# Reading a nanobody interface on a HicB antitoxin

A loop tyrosine stands out in the site studied here, offering a binder both an aromatic ring and a hydrogen-bonding hydroxyl. It belongs to our target, a type II toxin-antitoxin system HicB family antitoxin from Bacteroidales. The binder is a nanobody of 124 residues.

Target sequence: METVSVKLVVFKHPEPARWDTYCSYCPELQYFFGRGETVNEVVEQVHQTLLEELQNRNAYKNLHNLGWNITDTSIKVPIFTDEEAVSLTEQSYEVTISNYQIVKIDVEVPPARKLW

Starting nanobody: EVQLVESGGGLVQPGGSLRLSCAASGFSFRFYAMSWVRQAPGKGLEWIGRIMGKDVTLYNPSLESLVTISRDNSKNTLYLQMNSLRAEDTATYYCARALGGGFHYARLDLLDVWGQGTTVTVSS

In silico complex, binder last:
């Protein structure tokens, strides 16, 4: 098993819906992940989604397009500073965010060799 | 009320191109990932791709070379550009709002709001 780590920028929805207080963004995956009334709900949704998605070799072609490097022996995730993660979140939503947290999410995946 | 309305379908010759639009209303469009899905007559649903932020997309690998998904957040509009169309691309095309993200097209269960669809017919 290998551990893959990503950052999740969790922030308060600037126009809160009745049931969705928090939104999130993952710069290594470059998309919107998880929504909910608490930070913990958002983090759990993202963690579960990553566990499911990283078991499927079809996902790895899309990850390569996002800058991941997956070989028979290694998985290399793009590296972002916290400041870069926030900036990309703001660019992606076209908004300025406040009241955010950055959460590290660790996911254990099968060795790349066994995914074939 | 959350609503998605597709447009731009019609009859096109093989080898042709077509641009579909999806007008969104009733929600904060820019904060949601959006997907395109199609259904050929008598077939199951086929996920085409998902656009996450302003310019970030994930595609069904079998369609990646044929389609481009884009969005205009200022107009609350999602787009699907299709090129080099073939008879097998005949289908009803739906836009859908995504609750979360998945890389695998079988995660259609994460799409909570669907449009009524627009029909594309590719016929010689």
């Amino acid at each position: 098993m290998e551990t893959v780590s990503v950052k999740l920028v969790v922030f308060k929805h600037p126009e809160p819906a009745r049931w969705d207080t928090y939104c999130s963004y993952c710069p290594e995956l470059q998309y919107f992940f998880g929504r909910g009334e608490t930070v913990n709900e958002v983090v759990e949704q993202v963690h579960q989604t990553l566990l499911e998605e990283l078991q499927n070799r079809n996902a790895y072609k899309n990850l390569h397009n996002l800058g991941w490097n997956i070989t028979d022996t290694s998985i290399k995730v793009p590296i972002f500073t916290d400041e870069e993660a926030v900036s990309l979140t703001e660019q992606s939503y076209e908004v300025t965010i406040s009241n955010y947290q950055i959460v590290k999410i660790d996911v254990e995946v099968p060795p790349a060799r066994k995914l074939w | 009320e959350v609503q998605l309305v597709e447009s731009g379908g019609g009859l096109v010759q093989p080898g042709g191109s077509l641009r579909l639009s999806c007008a969104a209303s009733g929600f904060s469009f820019r904060f949601y990932a959006m997907s395109w899905v199609r259904q050929a007559p008598g077939k199951g649903l086929e996920w085409i791709g998902r656009i996450m932020g302003k310019d970030v997309t994930l595609y069904n690998p079998s369609l990646e070379s044929l389609v481009t998904i884009s969005r205009d957040n200022s107009k609350n509009t999602l787009y699907l550009q299709m090129n080099s169309l073939r008879a097998e691309d005949t289908a009803t095309y739906y836009c859908a709002r995504a609750l979360g993200g998945g890389f695998h097209y079988a995660r259609l269960d994460l799409l909570d709001v669907w449009g009524q669809g627009t029909t594309v017919t590719v016929s010689s």

Every structure and outcome below is a model's prediction, and none is measured. Numbering is sequential along each chain, with no antibody scheme applied. Target residues are always identified as such, and all others belong to the binder, whose binding loops are CDR1, CDR2 and CDR3. Each mutant is built on and compared with the current lead, the best design so far.

## 1. Arg30His and Gly102Ser

After Arg30His and Gly102Ser, the binder is predicted to show a large loss in affinity relative to the starting design. Arg30 in CDR1 forms a salt bridge with target Glu94, while Gly102 in CDR3 grazes target Tyr31 and Glu53. The mutant cannot be placed reliably on the target. Histidine, shorter and mostly neutral, may lose the bridge, or serine may crowd the loop.

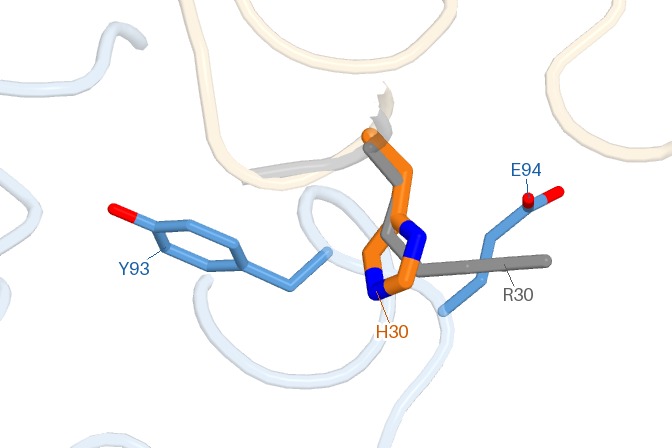
Arg30His laid onto the earlier pose near target Tyr93 and Glu94, with the old side chain gray, the new one orange and target residues blue. The close-ups each come from a single predicted structure, whose polar contacts are dashed; a bond that most other predictions lack is treated as absent in the text.

## 2. Tyr32Glu and Gly101Gln

Checked in silico, Tyr32Glu with Gly101Gln looks like an upgrade. In CDR1, Tyr32 rests against target Arg35, and glutamate turns that contact into a salt bridge. In CDR3, Gln101 finds no steady partner where glycine made only glancing contacts. Val56 also gains packing against target Tyr31. Either change could be responsible, and both are carried forward.

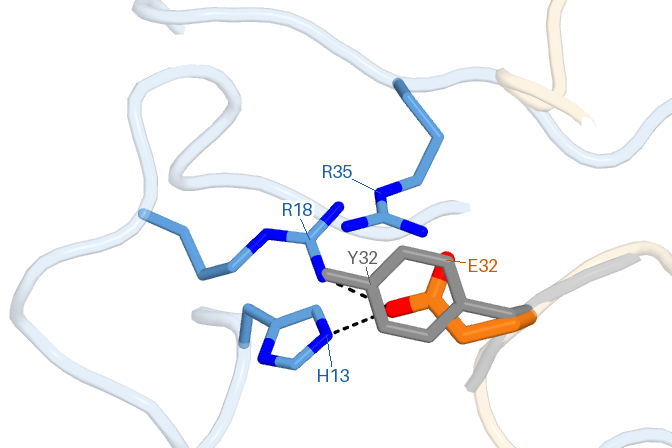
Tyr32Glu near target His13, Arg18 and Arg35, with the old binder laid onto the new pose.

## 3. Arg97Gln, His104Asn and Ala106Glu

In the computational screen, Arg97Gln, His104Asn and Ala106Glu are together predicted to strengthen binding. The contacts of these CDR3 residues do not explain why: positions 97 and 106 have no steady partner before or after, and position 104 still only brushes target Glu53. The effect may be indirect, since Gln101 now hydrogen-bonds to the backbone of target Phe33 and lies against target Thr49. All three changes enter the current lead.

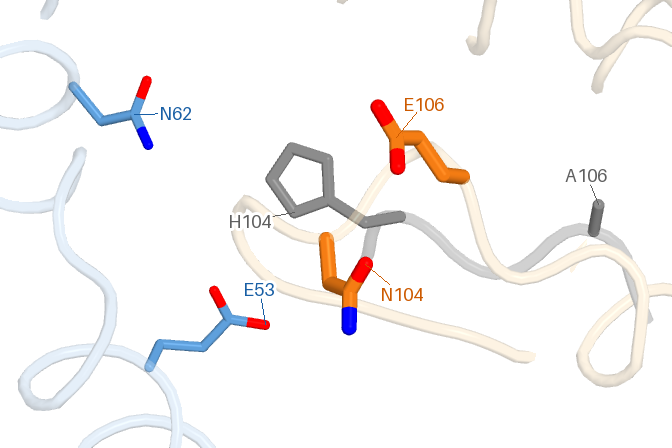
His104Asn and Ala106Glu, with target Glu53 and Asn62.

## 4. Phe31Val and Phe103Ala

Phe31Val and Phe103Ala, applied to the current lead, yield a much looser binder in the model. Phe31 in CDR1 nestles among target Phe11, His13, Pro14, Tyr93 and Val95. Phe103 in CDR3 meets a second patch, formed by target Phe32, Asn62, Leu63 and Leu66. With both rings gone, no dependable pose emerges, probably because small side chains cover too little nonpolar surface.

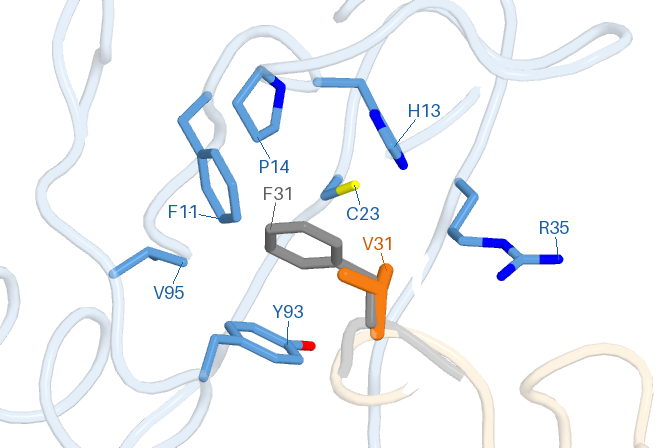
Phe31Val laid onto the earlier pose, among target Phe11, His13, Pro14, Tyr93 and Val95.

## 5. Phe31Val

The expected effect of Phe31Val alone is that binding gets far weaker. Even with Phe103 intact, the model finds no convincing complex, so this one change suffices for a large loss. Valine is hydrophobic but short, and presumably cannot span the pocket between target Phe11 and Tyr93 as a phenyl ring does.

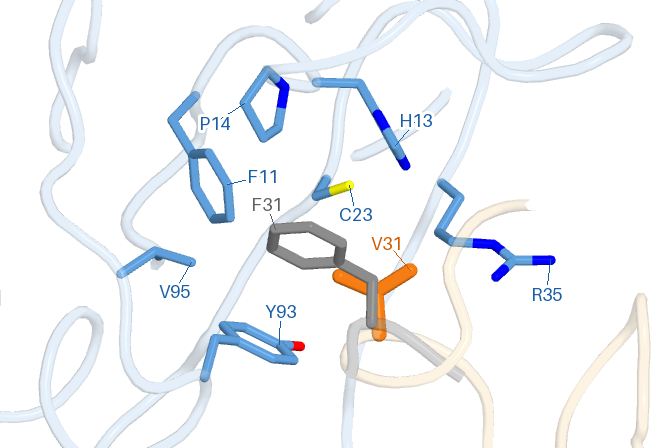
Phe31Val as a single change on the earlier pose, with target Phe11, Cys23, Tyr93 and Val95.

## 6. Met52Leu and Gly100Lys

After Met52Leu and Gly100Lys, predicted affinity falls far below that of the current lead. Leu52 in CDR2 keeps methionine's contact with target Tyr31. Lys100 in CDR3 just reaches target Arg35, whereas glycine had no steady partner. The binder shifts, Gln101 loses its contacts with target Phe33 and Thr49, and Phe103 leaves target Leu63. Repulsion between the positive charges is plausible, though leucine's branching may also contribute.

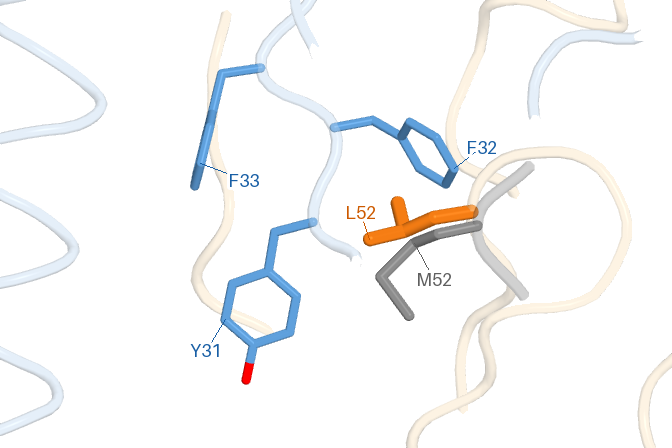
Met52Leu beside target Tyr31, Phe32 and Phe33.

## 7. Glu32Tyr

Checked by computation, Glu32Tyr looks like an improvement. Restoring tyrosine trades the salt bridge with target Arg35 for packing against target Phe33. Phe103 gains target Leu50 and Leu54, and Asn104 gains a hydrogen bond to the backbone of target Glu53. Gln101 gives up its packing on target Phe32 and Thr49 and its bond to target Phe33.

Tyrosine appears to seat the whole binder better than glutamate does. This hints that Gln101 drove the gain in mutant 2, although the background has since changed. Tyr32 is carried forward.

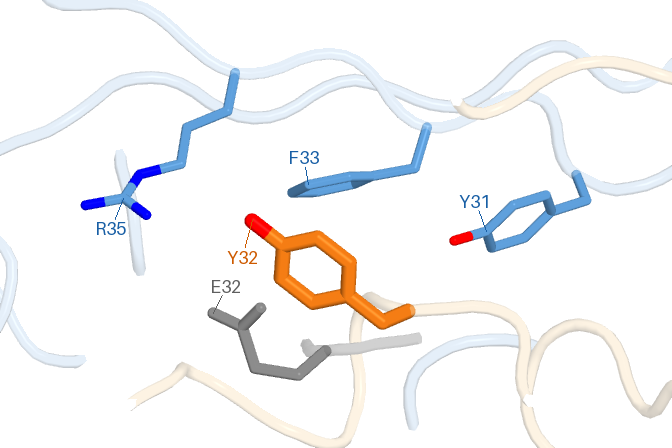
Glu32Tyr, with target Tyr31, Phe33 and Arg35.

## 8. Arg30Leu, Gly53Ala and Arg107Lys

The screen predicts that Arg30Leu, Gly53Ala and Arg107Lys weaken binding severely. In the current lead, Arg30 hydrogen-bonds to the backbone of target Tyr93 and Glu94, which a leucine side chain cannot do. Gly53 in CDR2 skims target Tyr31 and Ser92, and Arg107 in CDR3 lightly touches target Glu53 and Asn56. The mutant has no reliable pose, and both lost hydrogen bonds and crowding at position 53 are possible causes.

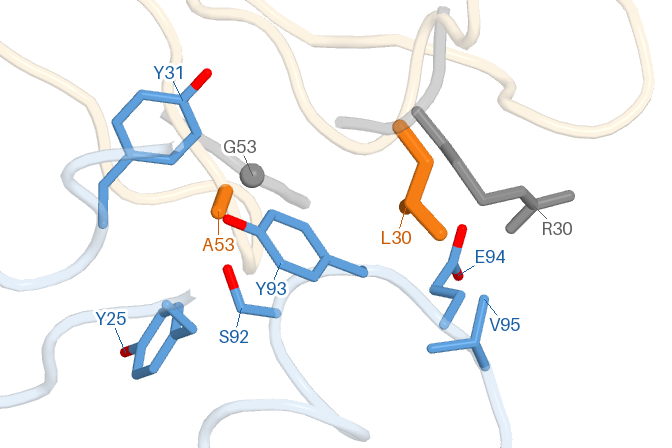
Arg30Leu and Gly53Ala laid onto the earlier pose, near target Tyr31, Ser92, Tyr93 and Glu94.

## 9. Phe31Tyr and Tyr105His

Phe31Tyr and Tyr105His yield what is predicted to be a far looser binder. Phe31 occupies its largely nonpolar pocket, now including target Phe33, while Tyr105 in CDR3 leans on target Asn62. The mutant's placement is uncertain. Burying a hydroxyl without a partner is costly, so the pocket may reject tyrosine, but the smaller ring at position 105 could also matter.

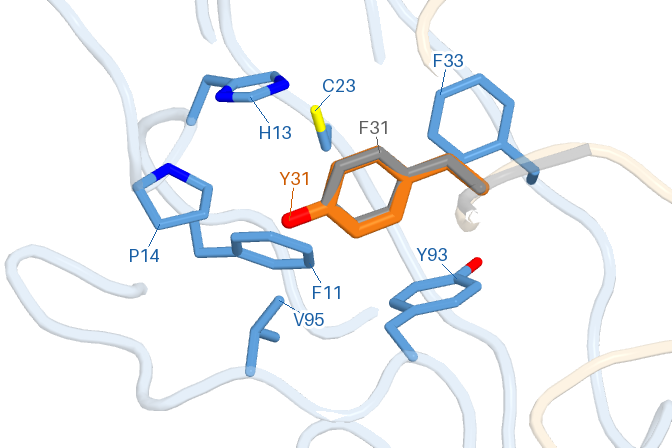
Phe31Tyr laid onto the earlier pose, among target Phe11, His13, Phe33, Tyr93 and Val95.

## 10. Gly53Ser and Gln101Leu

The computed effect of Gly53Ser with Gln101Leu is that binding gets much weaker. Gln101 lies against target Tyr31 and Phe33 and hydrogen-bonds to the former. Leucine offers similar bulk without the amide, while serine adds a side chain close to target Tyr31 and Ser92. No trustworthy complex is available to separate these effects.

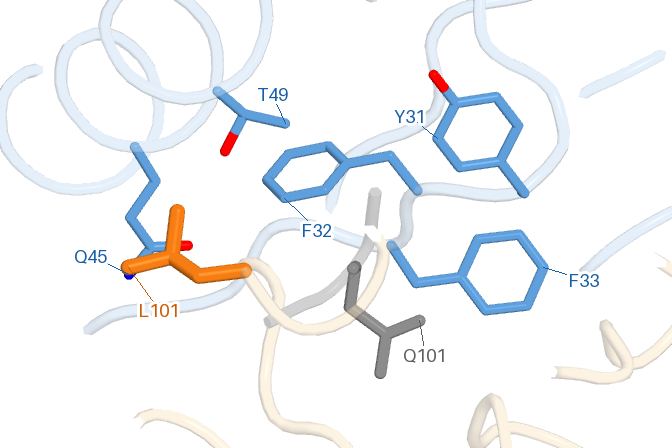
Gln101Leu, with target Tyr31, Phe32, Phe33 and Thr49.

## 11. Tyr32Thr, Val56Leu and Phe103Tyr

After Tyr32Thr, Val56Leu and Phe103Tyr, the binder is expected to lose much of its affinity. Three packing contacts change at once: Tyr32 on target Phe33, Val56 of CDR2 on target Gln30, and Phe103 among target Leu29, Leu50, Glu53, Leu54, Ala59 and Leu63. That leucine-rich patch seems a poor home for a hydroxyl, but the mutant has no settled pose and the cause remains open.

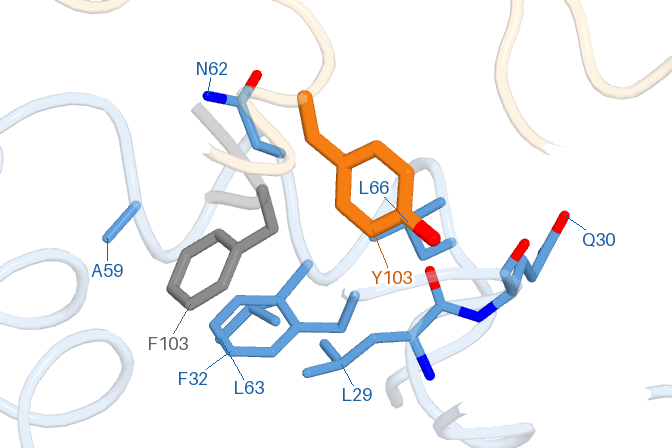
Phe103Tyr laid onto the earlier pose, near target Leu29, Ala59, Leu63 and Leu66.

## 12. Ser28Thr, Gly102Ala and Asn104Tyr

In silico, the combination of Ser28Thr, Gly102Ala and Asn104Tyr looks like a major downgrade. Ser28 in CDR1 hydrogen-bonds to target His13 and touches target Trp19, and Gly102 passes close to target Phe32, Thr49 and Glu53. Asn104 hydrogen-bonds to target Glu53 and Asn62 and rests against target Asn56. The mutant cannot be positioned with confidence. A bulky tyrosine is unlikely to reproduce asparagine's compact network, and either added methyl group could worsen the fit.

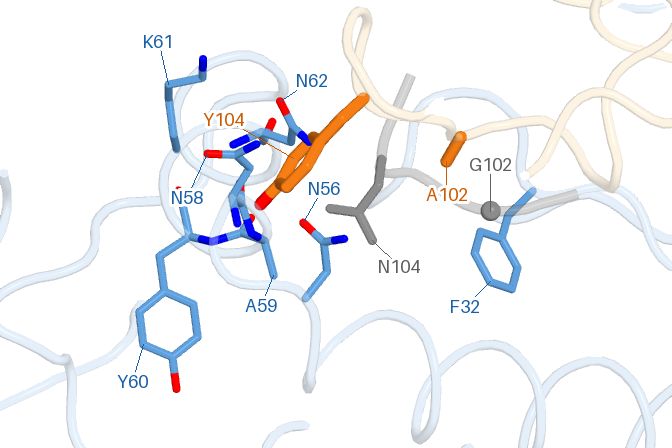
Asn104Tyr and Gly102Ala laid onto the earlier pose, with target Phe32, Asn56, Asn58 and Asn62.

## 13. Gly53Ala and Tyr105Asn

In the screen, Gly53Ala and Tyr105Asn are predicted to weaken binding greatly. Asparagine removes the ring that rests on target Asn62, and alanine adds a methyl near target Tyr31 and Ser92. No clear binding mode results. Both positions have appeared in earlier losses, but always with other changes, so neither can take the blame alone.

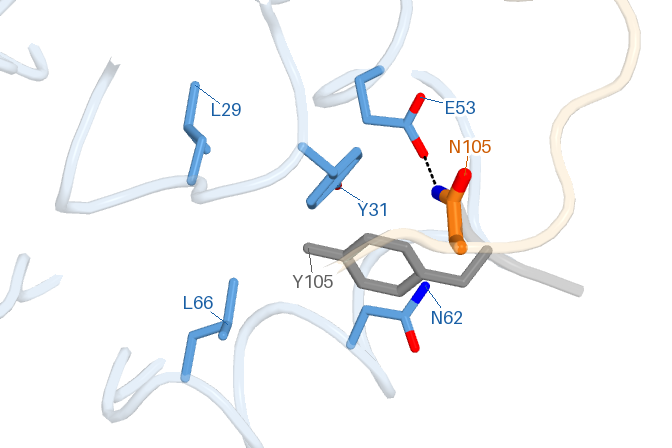
Tyr105Asn, with target Tyr31, Glu53, Asn62 and Leu66.

## 14. Ala33Phe and Phe103Tyr

Ala33Phe and Phe103Tyr, applied together, yield a much looser modelled binder. Ala33 in CDR1 sits against target Tyr31 and bonds to it through the binder's backbone, whereas the new phenylalanine contacts target Phe33. Tyr103 lies outside the leucine-rich patch, against target Tyr31 and Phe32.

The whole binder moves. Ser28 exchanges target His13 and Trp19 for target Glu15, and the backbone bonds from positions 103 and 104 to target Glu53 disappear. Extra bulk at position 33, the new hydroxyl, or both may force the shift.

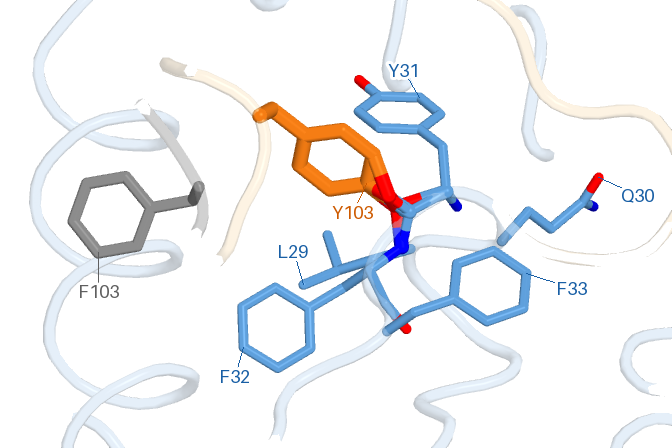
Phe103Tyr near target Leu29, Tyr31 and Phe32, with the old binder laid onto the new pose.

## 15. Gly26Glu, Met52Leu and Gly53Asp

The expected effect of Gly26Glu, Met52Leu and Gly53Asp is far weaker binding. Gly26 in CDR1 grazes target Trp19, Met52 lies on target Tyr31, and Gly53 lightly meets the same tyrosine. The model offers no firm pose for the mutant. Replacing two glycines with acids adds bulk and charge and restricts the backbone, any of which might disturb the fit.

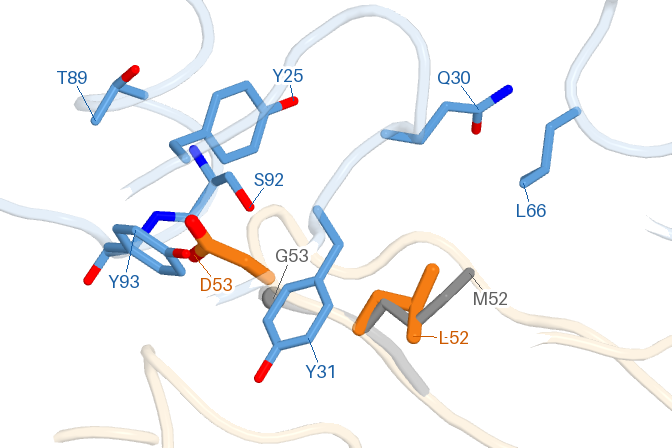
Met52Leu and Gly53Asp laid onto the earlier pose, near target Gln30, Tyr31, Ser92 and Tyr93.

## 16. Tyr32Phe

After Tyr32Phe, the binder shows a large predicted loss in affinity. Only a hydroxyl is removed, yet the ring moves from target Phe33 to target Arg35, and Ser28 loses its packing against target Trp19. An aromatic ring is evidently not enough here. The hydroxyl may help orient the side chain, but it has no identified hydrogen bond to the target, and the contacts do not explain the size of the loss.

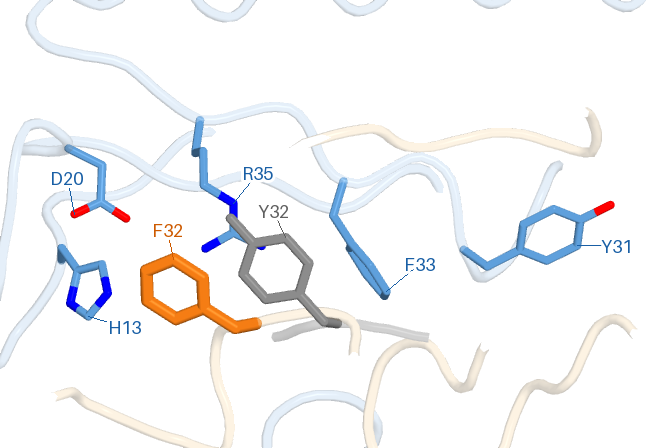
Tyr32Phe, with target His13, Asp20, Phe33 and Arg35.

## 17. Ser28Met, Gly102Asp and Phe103Asn

Checked in silico, the mutant carrying Ser28Met, Gly102Asp and Phe103Asn looks like a steep downgrade. Methionine lacks the hydroxyl that bonds to target His13, aspartate brings a negative charge near target Glu53, and asparagine offers a small polar group to the leucine-rich patch. Each is a plausible liability, and no credible complex is obtained.

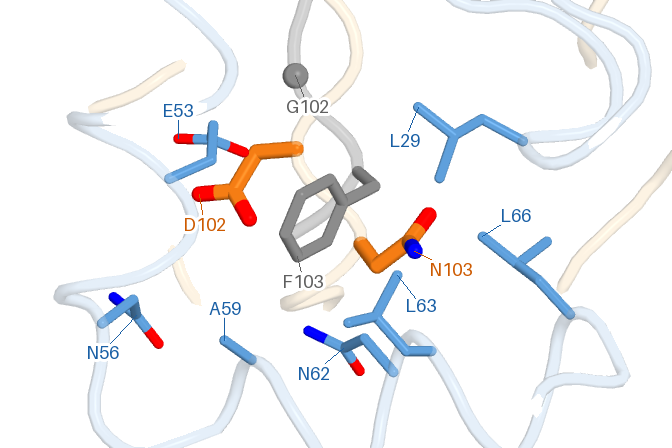
Phe103Asn and Gly102Asp laid onto the earlier pose, with target Leu29, Glu53, Ala59 and Leu63.

## 18. Ser28Thr, Ala33Leu and Gln101Gly

The screen predicts that Ser28Thr, Ala33Leu and Gln101Gly weaken binding sharply. Ala33 and Gln101 both pack against and hydrogen-bond to target Tyr31. Leucine may crowd that residue, while glycine removes a side chain that holds it. Threonine adds a branch near target His13 and Trp19. Without a reliable pose or single changes, their shares are unknown.

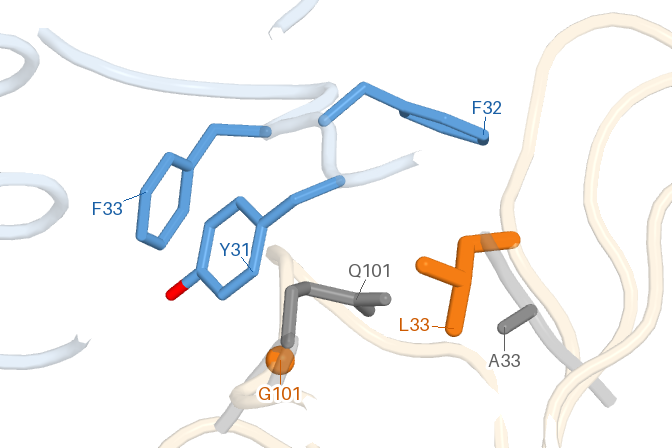
Gln101Gly and Ala33Leu, with target Tyr31, Phe32 and Phe33.

## The best design

Mutant 7 is the best overall, and it is predicted to bind far better than the starting design. It differs from the start by Arg97Gln, Gly101Gln, His104Asn and Ala106Glu, all in CDR3. In its confidently modelled interface, Gln101 engages target Tyr31 and Phe33, Asn104 bonds to target Glu53 and Asn62, and Glu106 bonds to target Asn58 and Asn62.

Final sequence: EVQLVESGGGLVQPGGSLRLSCAASGFSFRFYAMSWVRQAPGKGLEWIGRIMGKDVTLYNPSLESLVTISRDNSKNTLYLQMNSLRAEDTATYYCAQALGQGFNYERLDLLDVWGQGTTVTVSS

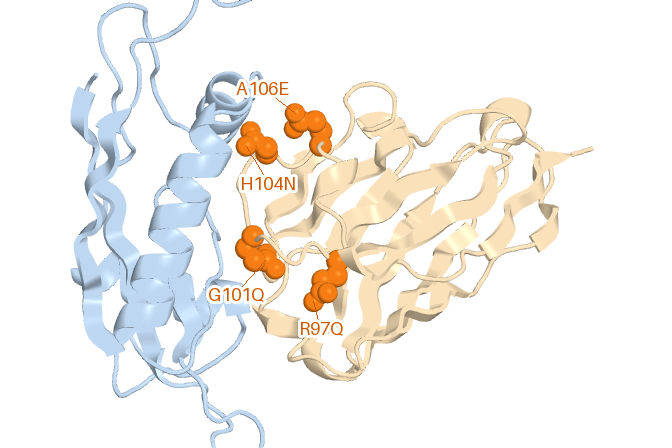
The final complex, with the target pale blue, the binder pale orange and the side chains that differ from the start as orange spheres.

## What this target wants from a binder

The predictions favor two phenylalanine anchors. Phe31 fills the pocket lined by target Phe11, His13, Pro14, Phe33, Tyr93 and Val95, and a single change demonstrates its importance in the model. Phe103 covers target Leu29, Leu50, Leu54, Ala59 and Leu63. Every mutant replacing it fares much worse, though each carries other changes too.

Around these anchors, the favored design has tyrosine at position 32, which outperforms both glutamate and phenylalanine in direct comparisons. It surrounds target Tyr31 with a small Ala33, a flexible Met52 and the amide of Gln101. Ser28, Arg30, Asn104 and Glu106 supply hydrogen bonds, although their individual contributions are not isolated.

The predictions argue against shrinking either anchor or making it more polar. With less certainty, because the changes come in groups, they also argue against enlarging Ala33, replacing Gly53 or Gly102, swapping out Tyr105, or putting a positive charge at position 100 near target Arg35.